# Designing a minibinder against a DUF503 domain-containing protein

The target is a DUF503 domain-containing protein from Zooshikella.

Target sequence: MHIRLIIFSLQLPGCRSLKEKRQRMAGFKDKFGRLSNVAVTESDYHNSHDLAEWNAVIISKDKQTIERITSQIESGLTSMDVVITEVKSEWI

Starting minibinder: MVEELKKLLEKLAKVKKKYGMDVDIKDVDEELIGKDPIKAVNAMLKVVAEMLIQYLMKHKGKKAEEMKKELKEILEDIFDLAEAMKKEAKKKNQ

A model of the two together, with the target as the first chain:
């Protein structure tokens, strides 16, 4: 059983309010938070309208599945006009 | 399945208390377990993930490693139960 923790540091260009930030990030949480082996949570910058820190925990018996899901999350963020400024990961 | 989920919920509550965690587990209770055990499993996975993130990011050292081992065991048990539930559902649809 493999467990990966990923920390995404994000910028939301053009976002001017916390309400707008929550609306933009809701699609991310809905898309990836529905997976039975993925949990996503906001961990920092809760009071910032244009910065965010989101974490993902992915569990699978297969590391290649975890790597594929990681790539899907990164592509999903980029497609939402969210800029990934840093990615940190750890195998647990 | 229901009894195993109730035991796992009890383990989560004990870990929360033991390590003084500030994680909301109110979305998972015995009513949800009885009514929709698959939804309860998914909610429990998210609670454990949130606990892991909170402690690994803020705490280092021996105490954090002990908590990590306990949460990893619970997470693996929840995941295994979720897989067993999917396998049971597929058998009934065949």
């Amino acid at each position: 059983m493999h467990i990966r923790l990923i920390i995404f540091s994000l910028q939301l260009p053009g976002c001017r309010s916390l309400k707008e930030k929550r609306q933009r990030m809701a699609g991310f949480k809905d898309k990836f938070g529905r997976l039975s082996n993925v949990a996503v949570t906001e961990s920092d910058y809760h009071n910032s309208h244009d910065l965010a820190e989101w974490n993902a925990v992915i569990i699978s018996k297969d590391k290649q599945t975890i790597e594929r899901i990681t790539s899907q999350i990164e592509s999903g963020l980029t497609s939402m006009d969210v800029v990934i400024t840093e990615v940190k990961s750890e195998w647990i | 399945m229901v009894e195993e989920l109730k035991k796992l919920l009890e383990k989560l509550a004990k870990v929360k208390k033991k390590y003084g965690m500030d994680v909301d587990i109110k979305d998972v209770d015995e009513e949800l377990i009885g009514k929709d055990p698959i939804k309860a499993v998914n909610a429990m996975l998210k609670v454990v993930a949130e606990m892991l993130i909170q402690y690994l990011m803020k705490h280092k050292g021996k105490k954090a490693e002990e908590m990590k081992k306990e949460l990893k065991e619970i997470l693996e048990d929840i995941f295994d139960l979720a897989e067993a539930m999917k396998k049971e559902a597929k058998k009934k649809n065949q």

Every structure and binding outcome here is a computed prediction, and none has been measured.

1. What happens when binder Leu75 goes to Lys and Phe79 to Tyr, both in helix 4? The variant is inferior by the score to the starting design, which remains the incumbent. Both positions become more polar, but neither design has a reliable placement on the target, so contacts cannot explain the loss.

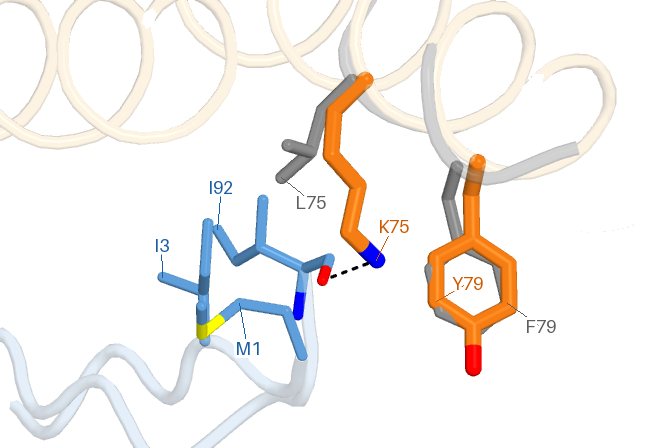
Leu75 to Lys and Phe79 to Tyr near target Met1, Ile3 and Ile92, with the old binder laid onto the new pose, old side chains in gray, new ones in orange and target residues in blue. The close-ups each come from a single predicted structure, whose polar contacts are dashed; some don't hold up in repeat predictions, and the text doesn't count them.

2. What does changing binder Lys86 to Asn do? The score is essentially level, and the incumbent stays. Helix 4 gives up a positive charge, while the docking remains uncertain.

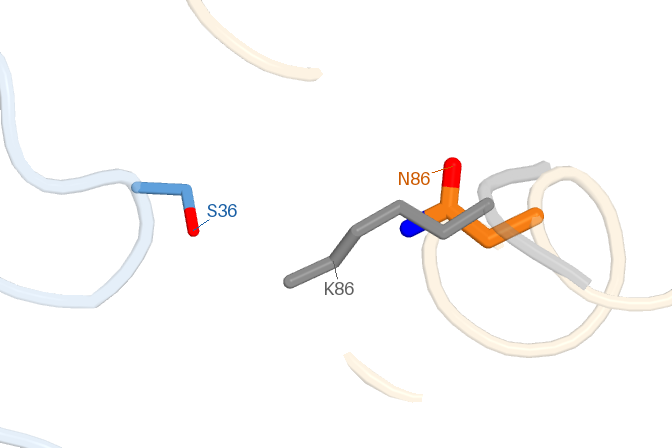
Lys86 to Asn, with target Ser36.

3. How does the binder fare with Asn42 to Val and Met57 to Phe? It roughly ties the incumbent and is not kept. Helix 3 becomes more hydrophobic without settling into a dependable position.

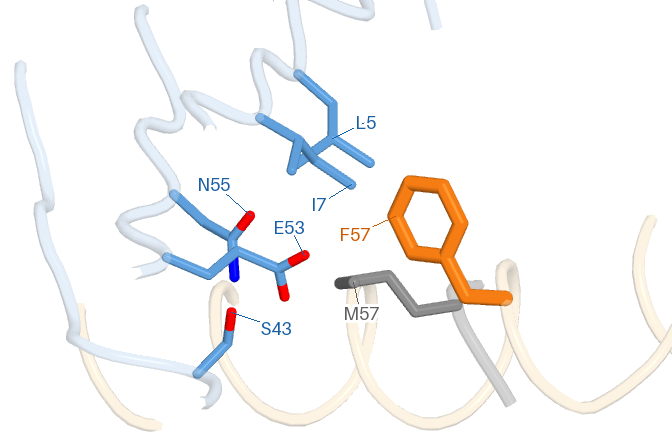
Met57 to Phe, with target Leu5, Ile7, Ser43, Glu53 and Asn55.

4. What comes of Lys72 to Gln, Glu76 to His and Phe79 to Leu in the binder? The score rates this variant inferior, and it is dropped. Helix 4 loses charges and an aromatic ring, but with no trustworthy complex, the cause is unclear.

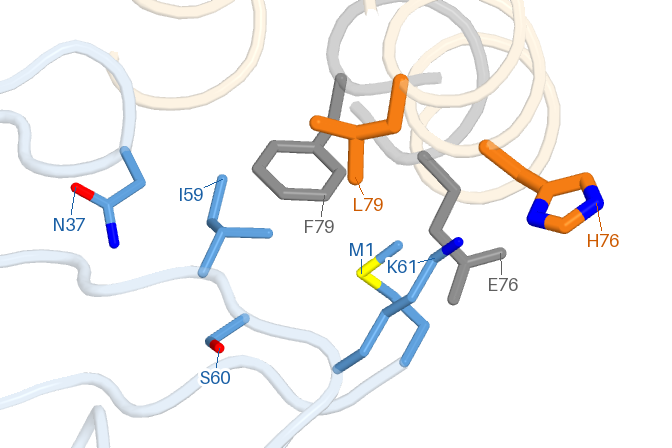
Phe79 to Leu and Glu76 to His, with target Met1, Asn37, Ile59, Ser60 and Lys61.

5. What follows from Leu9 to Ala in binder helix 1? This variant is superior by the score and becomes the incumbent. The binder now docks credibly, yet Ala9 has no consistent contact with the target. The effect is presumably indirect, perhaps through how the binder's helices fit together.

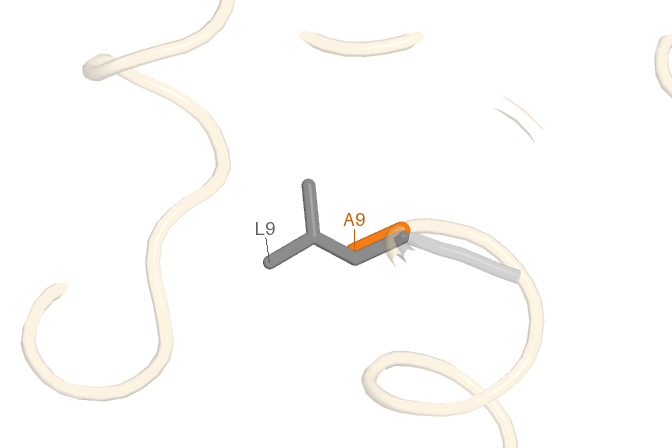
Leu9 to Ala, with the old binder laid onto the new pose and no target residue near enough to draw.

6. How do binder Ala49 to Asn and Phe79 to Leu compare with the incumbent? The pair scores as inferior and is discarded. Ala49, in helix 3, grazed target Val38, Ala39, Val57 and Ile59, while Phe79 rested against target Met1 and Lys61. The docking now turns uncertain. A polar amide may suit that hydrophobic strand surface poorly, or the ring may be missed.

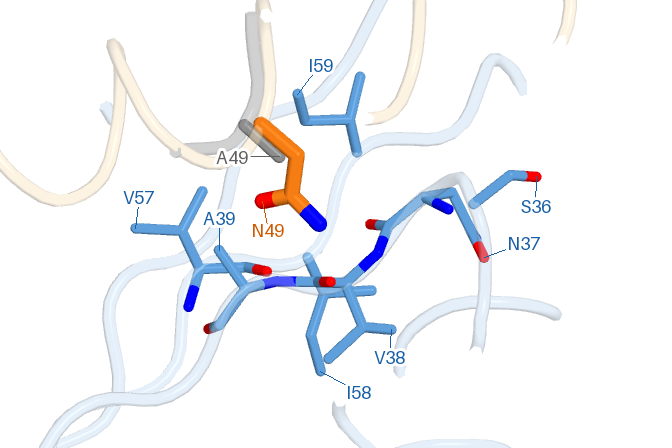
Ala49 to Asn, with the variant laid onto the earlier pose beside target residues including Val38, Ala39, Val57 and Ile59.

7. And binder Ala49 to Leu, on its own? The score hardly moves, so Ala49 stays. Leucine packs against target Val38, Ala39 and Val57, which alanine only brushed, but the fuller contact brings no predicted advantage.

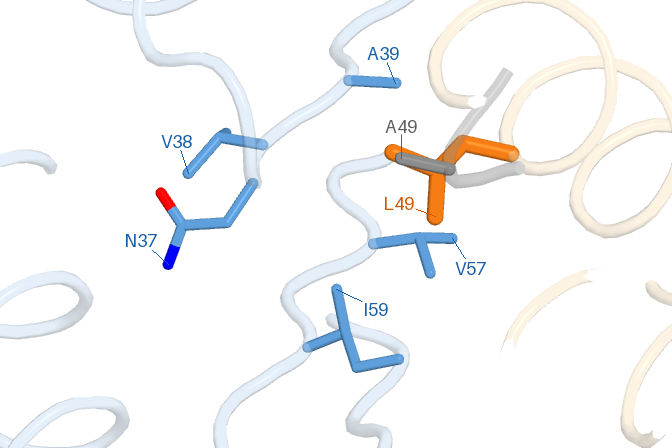
Ala49 to Leu, with target Asn37, Val38, Ala39, Val57 and Ile59.

8. What results from combining binder Ala49 to Arg, Ile53 to Val and Phe79 to Leu? The combination is inferior by the score and is set aside. Ile53, in helix 3, lay across target Ala39 to Thr41 and Asn55 to Val57, and the variant has no reliable placement. Arginine's bulk and charge may clash with the hydrophobic patch, though no substitution is isolated.

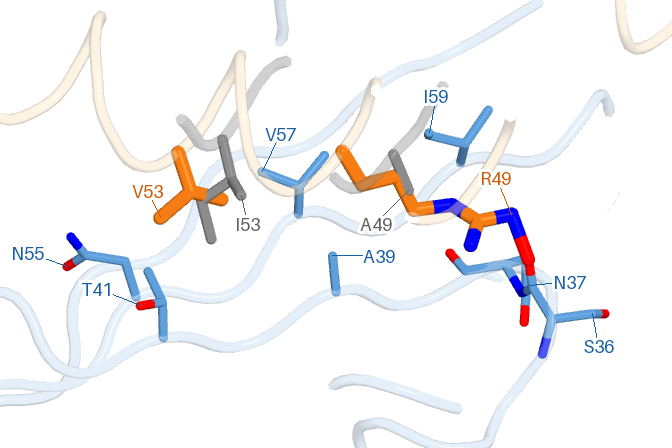
Ile53 to Val and Ala49 to Arg, with target residues including Ala39, Thr41, Asn55, Val57 and Ile59.

9. Where do binder Asp22 to Lys and Ile53 to Val lead? By the score the variant is far superior, and both substitutions carry forward. Val53 keeps isoleucine's contacts except that with target Val40, and binder Glu50 now packs against target Ala39. The shorter side chain may let helix 3 seat better. Loop residue 22 has no lasting target contact in either form, but its charge reversal could act indirectly, so the credit cannot be divided.

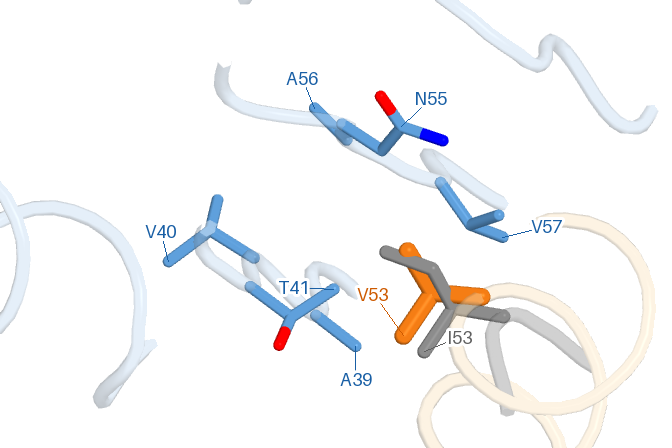
Ile53 to Val, with target Ala39, Val40, Thr41, Asn55, Ala56 and Val57.

10. What does binder Ala49 to Leu do in this background? Here it is inferior by the score, and alanine is retained. Ala49 sat against target Ala39, whereas leucine meets Asn37, Val38 and Ile59. Binder Leu45 loses target Ser36, Asn37 and Ile59, although binder Gln54, Met57 and Phe79 gain contacts. Leucine was tolerated earlier, so the cost probably reflects crowding in this particular arrangement.

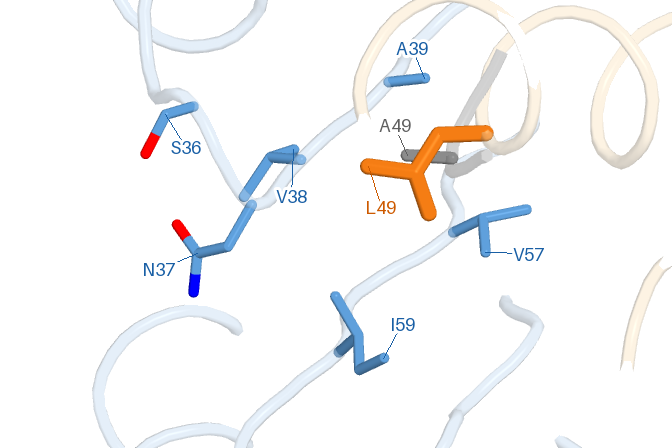
Ala49 to Leu, with target Ser36, Asn37, Val38, Ala39, Val57 and Ile59.

11. What is the effect of binder Phe79 to Lys? The score finds it superior, making it the incumbent. The ring touched target Met1, Ile59 and Lys61, and lysine keeps only Met1. Binder Val48 gains target Ile59, and binder Glu76 trades packing on Met1 for a hydrogen bond to its backbone. These shifts may outweigh both the lost packing and a new close approach of like charges, binder Lys86 and target Lys61.

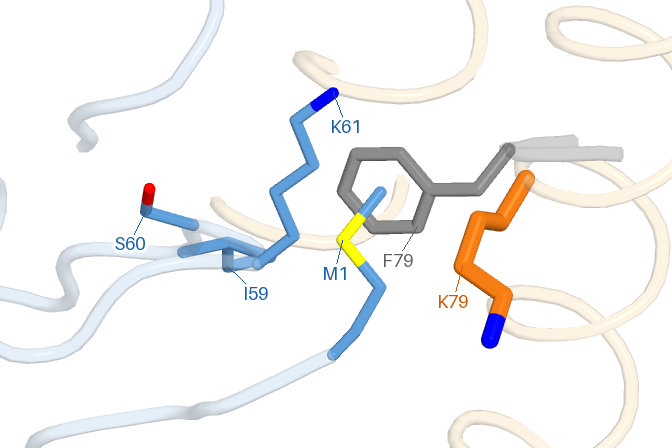
Phe79 to Lys, with target Met1, Ile59, Ser60 and Lys61.

12. How does binder Lys72 to Asn turn out? It is far inferior by the score, so lysine stays. Lys72 packed against target Ile3 and Ile92 and hydrogen-bonded to the backbone of Ile92, at the chain's end. With asparagine the docking becomes unreliable, plausibly because the short amide cannot supply lysine's reach, hydrocarbon stem or charge.

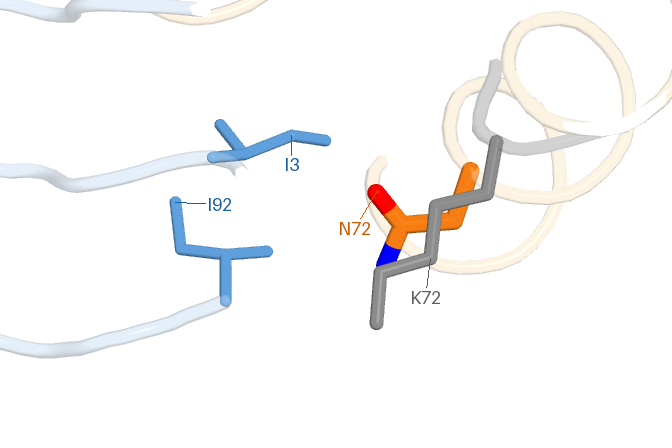
Lys72 to Asn, with target Ile3 and Ile92.

13. What about Glu50 to Arg in binder helix 3? A far inferior score rules it out. Glu50 packed against target Ala39, which arginine only skims, and binder Gln54 loses its hydrogen bond to target Thr41. The longer, oppositely charged side chain may unsettle this stretch of helix, though the contact changes are modest for so large a drop.

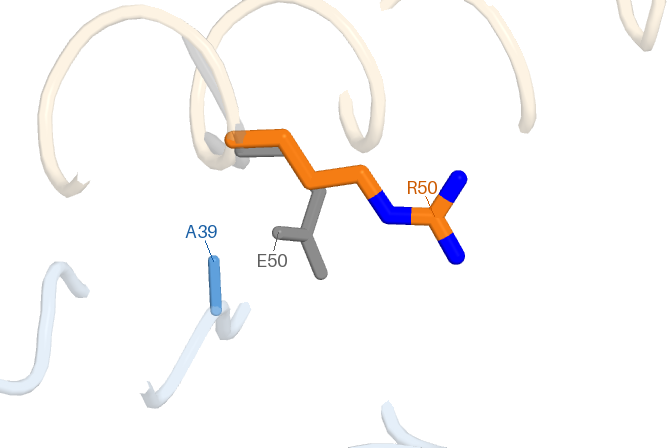
Glu50 to Arg, with target Ala39.

14. What happens with binder Leu45 to Ile and Lys46 to Thr? The incumbent holds, as the variant's score is inferior. Leu45 touched target Ser36, Asn37 and Ile59, but isoleucine keeps only Asn37. Lys46 hydrogen-bonded to the backbone of target Gly33, Leu35 and Val38, whereas threonine bonds only with Ser36. Binder Asn42 also loses its packing on Ser36. Lysine's amine suits exposed backbone carbonyls, so its removal is a plausible cause, though not an isolated one.

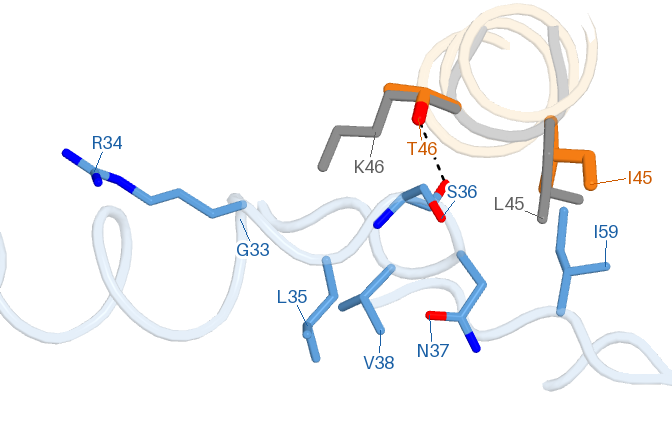
Lys46 to Thr and Leu45 to Ile, with target Gly33 through Val38 and Ile59.

15. How do binder Leu45 to Val, Leu75 to Met and Lys79 to Phe perform together? They prove superior by the score and all carry forward. Val45 keeps target Asn37 and Ile59 but drops Ser36, while Met75 keeps target Met1 and Ile59 but drops Ile3. Phe79 extends from target Met1 to Ile59, Ser60 and Lys61. Binder Leu56 gains target Leu5, Lys72 leaves Ile3, and Glu76 reverts from hydrogen bonding to packing on Met1. Since lysine previously beat phenylalanine at 79, the ring's value may depend on its neighbors.

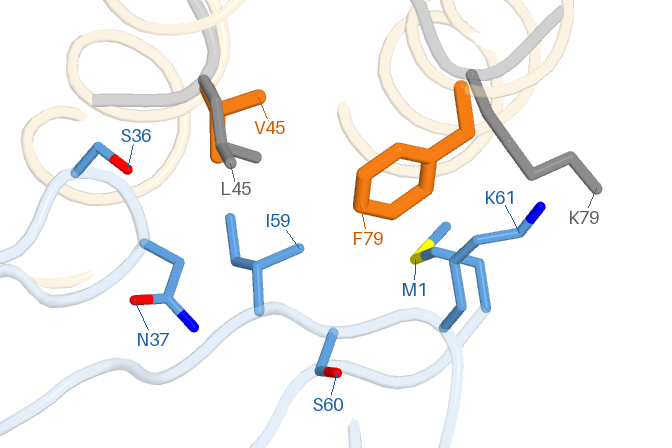
Lys79 to Phe and Leu45 to Val, with target Met1, Ser36, Asn37, Ile59, Ser60 and Lys61.

16. What do binder Leu56 to Ile and Glu76 to Asp bring? The result is inferior by the score, and neither is kept. Ile56 retains target Leu5 and adds Ile92, and Asp76 swaps packing on target Met1 for a hydrogen bond to its backbone. Despite added packing elsewhere, binder Lys46 loses its backbone hydrogen bond with target Ser36, Gln54 its bond to Thr41, and Met57 its contact with Ser43. Helix 3 may have shifted, and either substitution could be responsible.

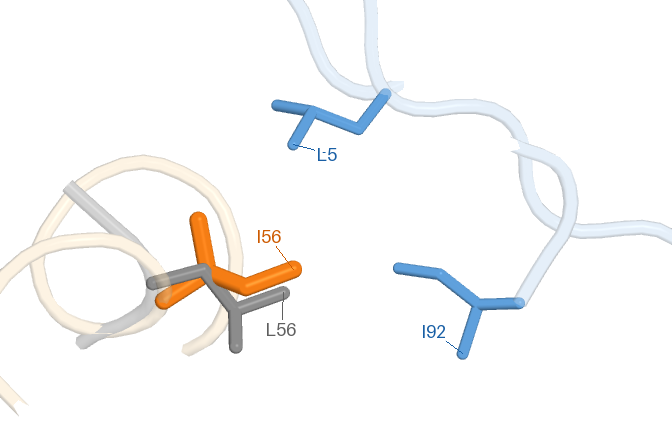
Leu56 to Ile, with target Leu5 and Ile92.

The best design overall is variant 15, far superior to the start by the score and with a confidently predicted interface. It carries Leu9 to Ala, Asp22 to Lys, Leu45 to Val, Ile53 to Val and Leu75 to Met.

Final minibinder: MVEELKKLAEKLAKVKKKYGMKVDIKDVDEELIGKDPIKAVNAMVKVVAEMLVQYLMKHKGKKAEEMKKELKEIMEDIFDLAEAMKKEAKKKNQ

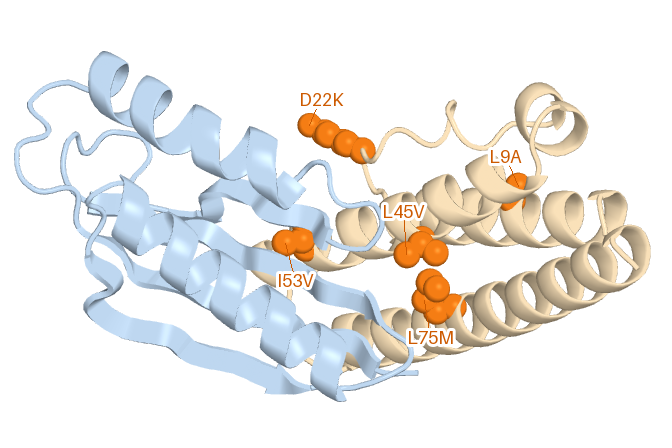
The whole final complex, with the target in pale blue, the binder in pale orange and side chains that differ from the start as orange spheres.

The predictions favor a binder that lays helices 3 and 4 across the target's strands. Compact hydrophobic side chains, binder Val45, Val48, Ala49 and Val53, cover the surface around target Ala39, Val57 and Ile59. Binder Leu52 and Leu56 reach target Ile3 and Leu5, Met57 meets Thr41 and Ser43, and Met75 and Phe79 cover Met1 and Ile59, although lysine can also serve at 79.

Around this patch, the models favor long lysines that reach target backbone: binder Lys46 at Gly33, Leu35 and Val38, and Lys72 at Ile92. Binder Glu50 rests on target Ala39, and Gln54 hydrogen-bonds to Thr41. Salt bridges from binder Lys68 to target Glu90 and binder Glu83 to target Lys61 line the rim, though neither was tested by substitution.

The predictions argue most strongly against asparagine at binder position 72 and arginine at 50. Extra bulk at 49 never helps. Threonine at 46 and leucine at 79 appear only in inferior variants, but always alongside other substitutions, so those warnings are less certain.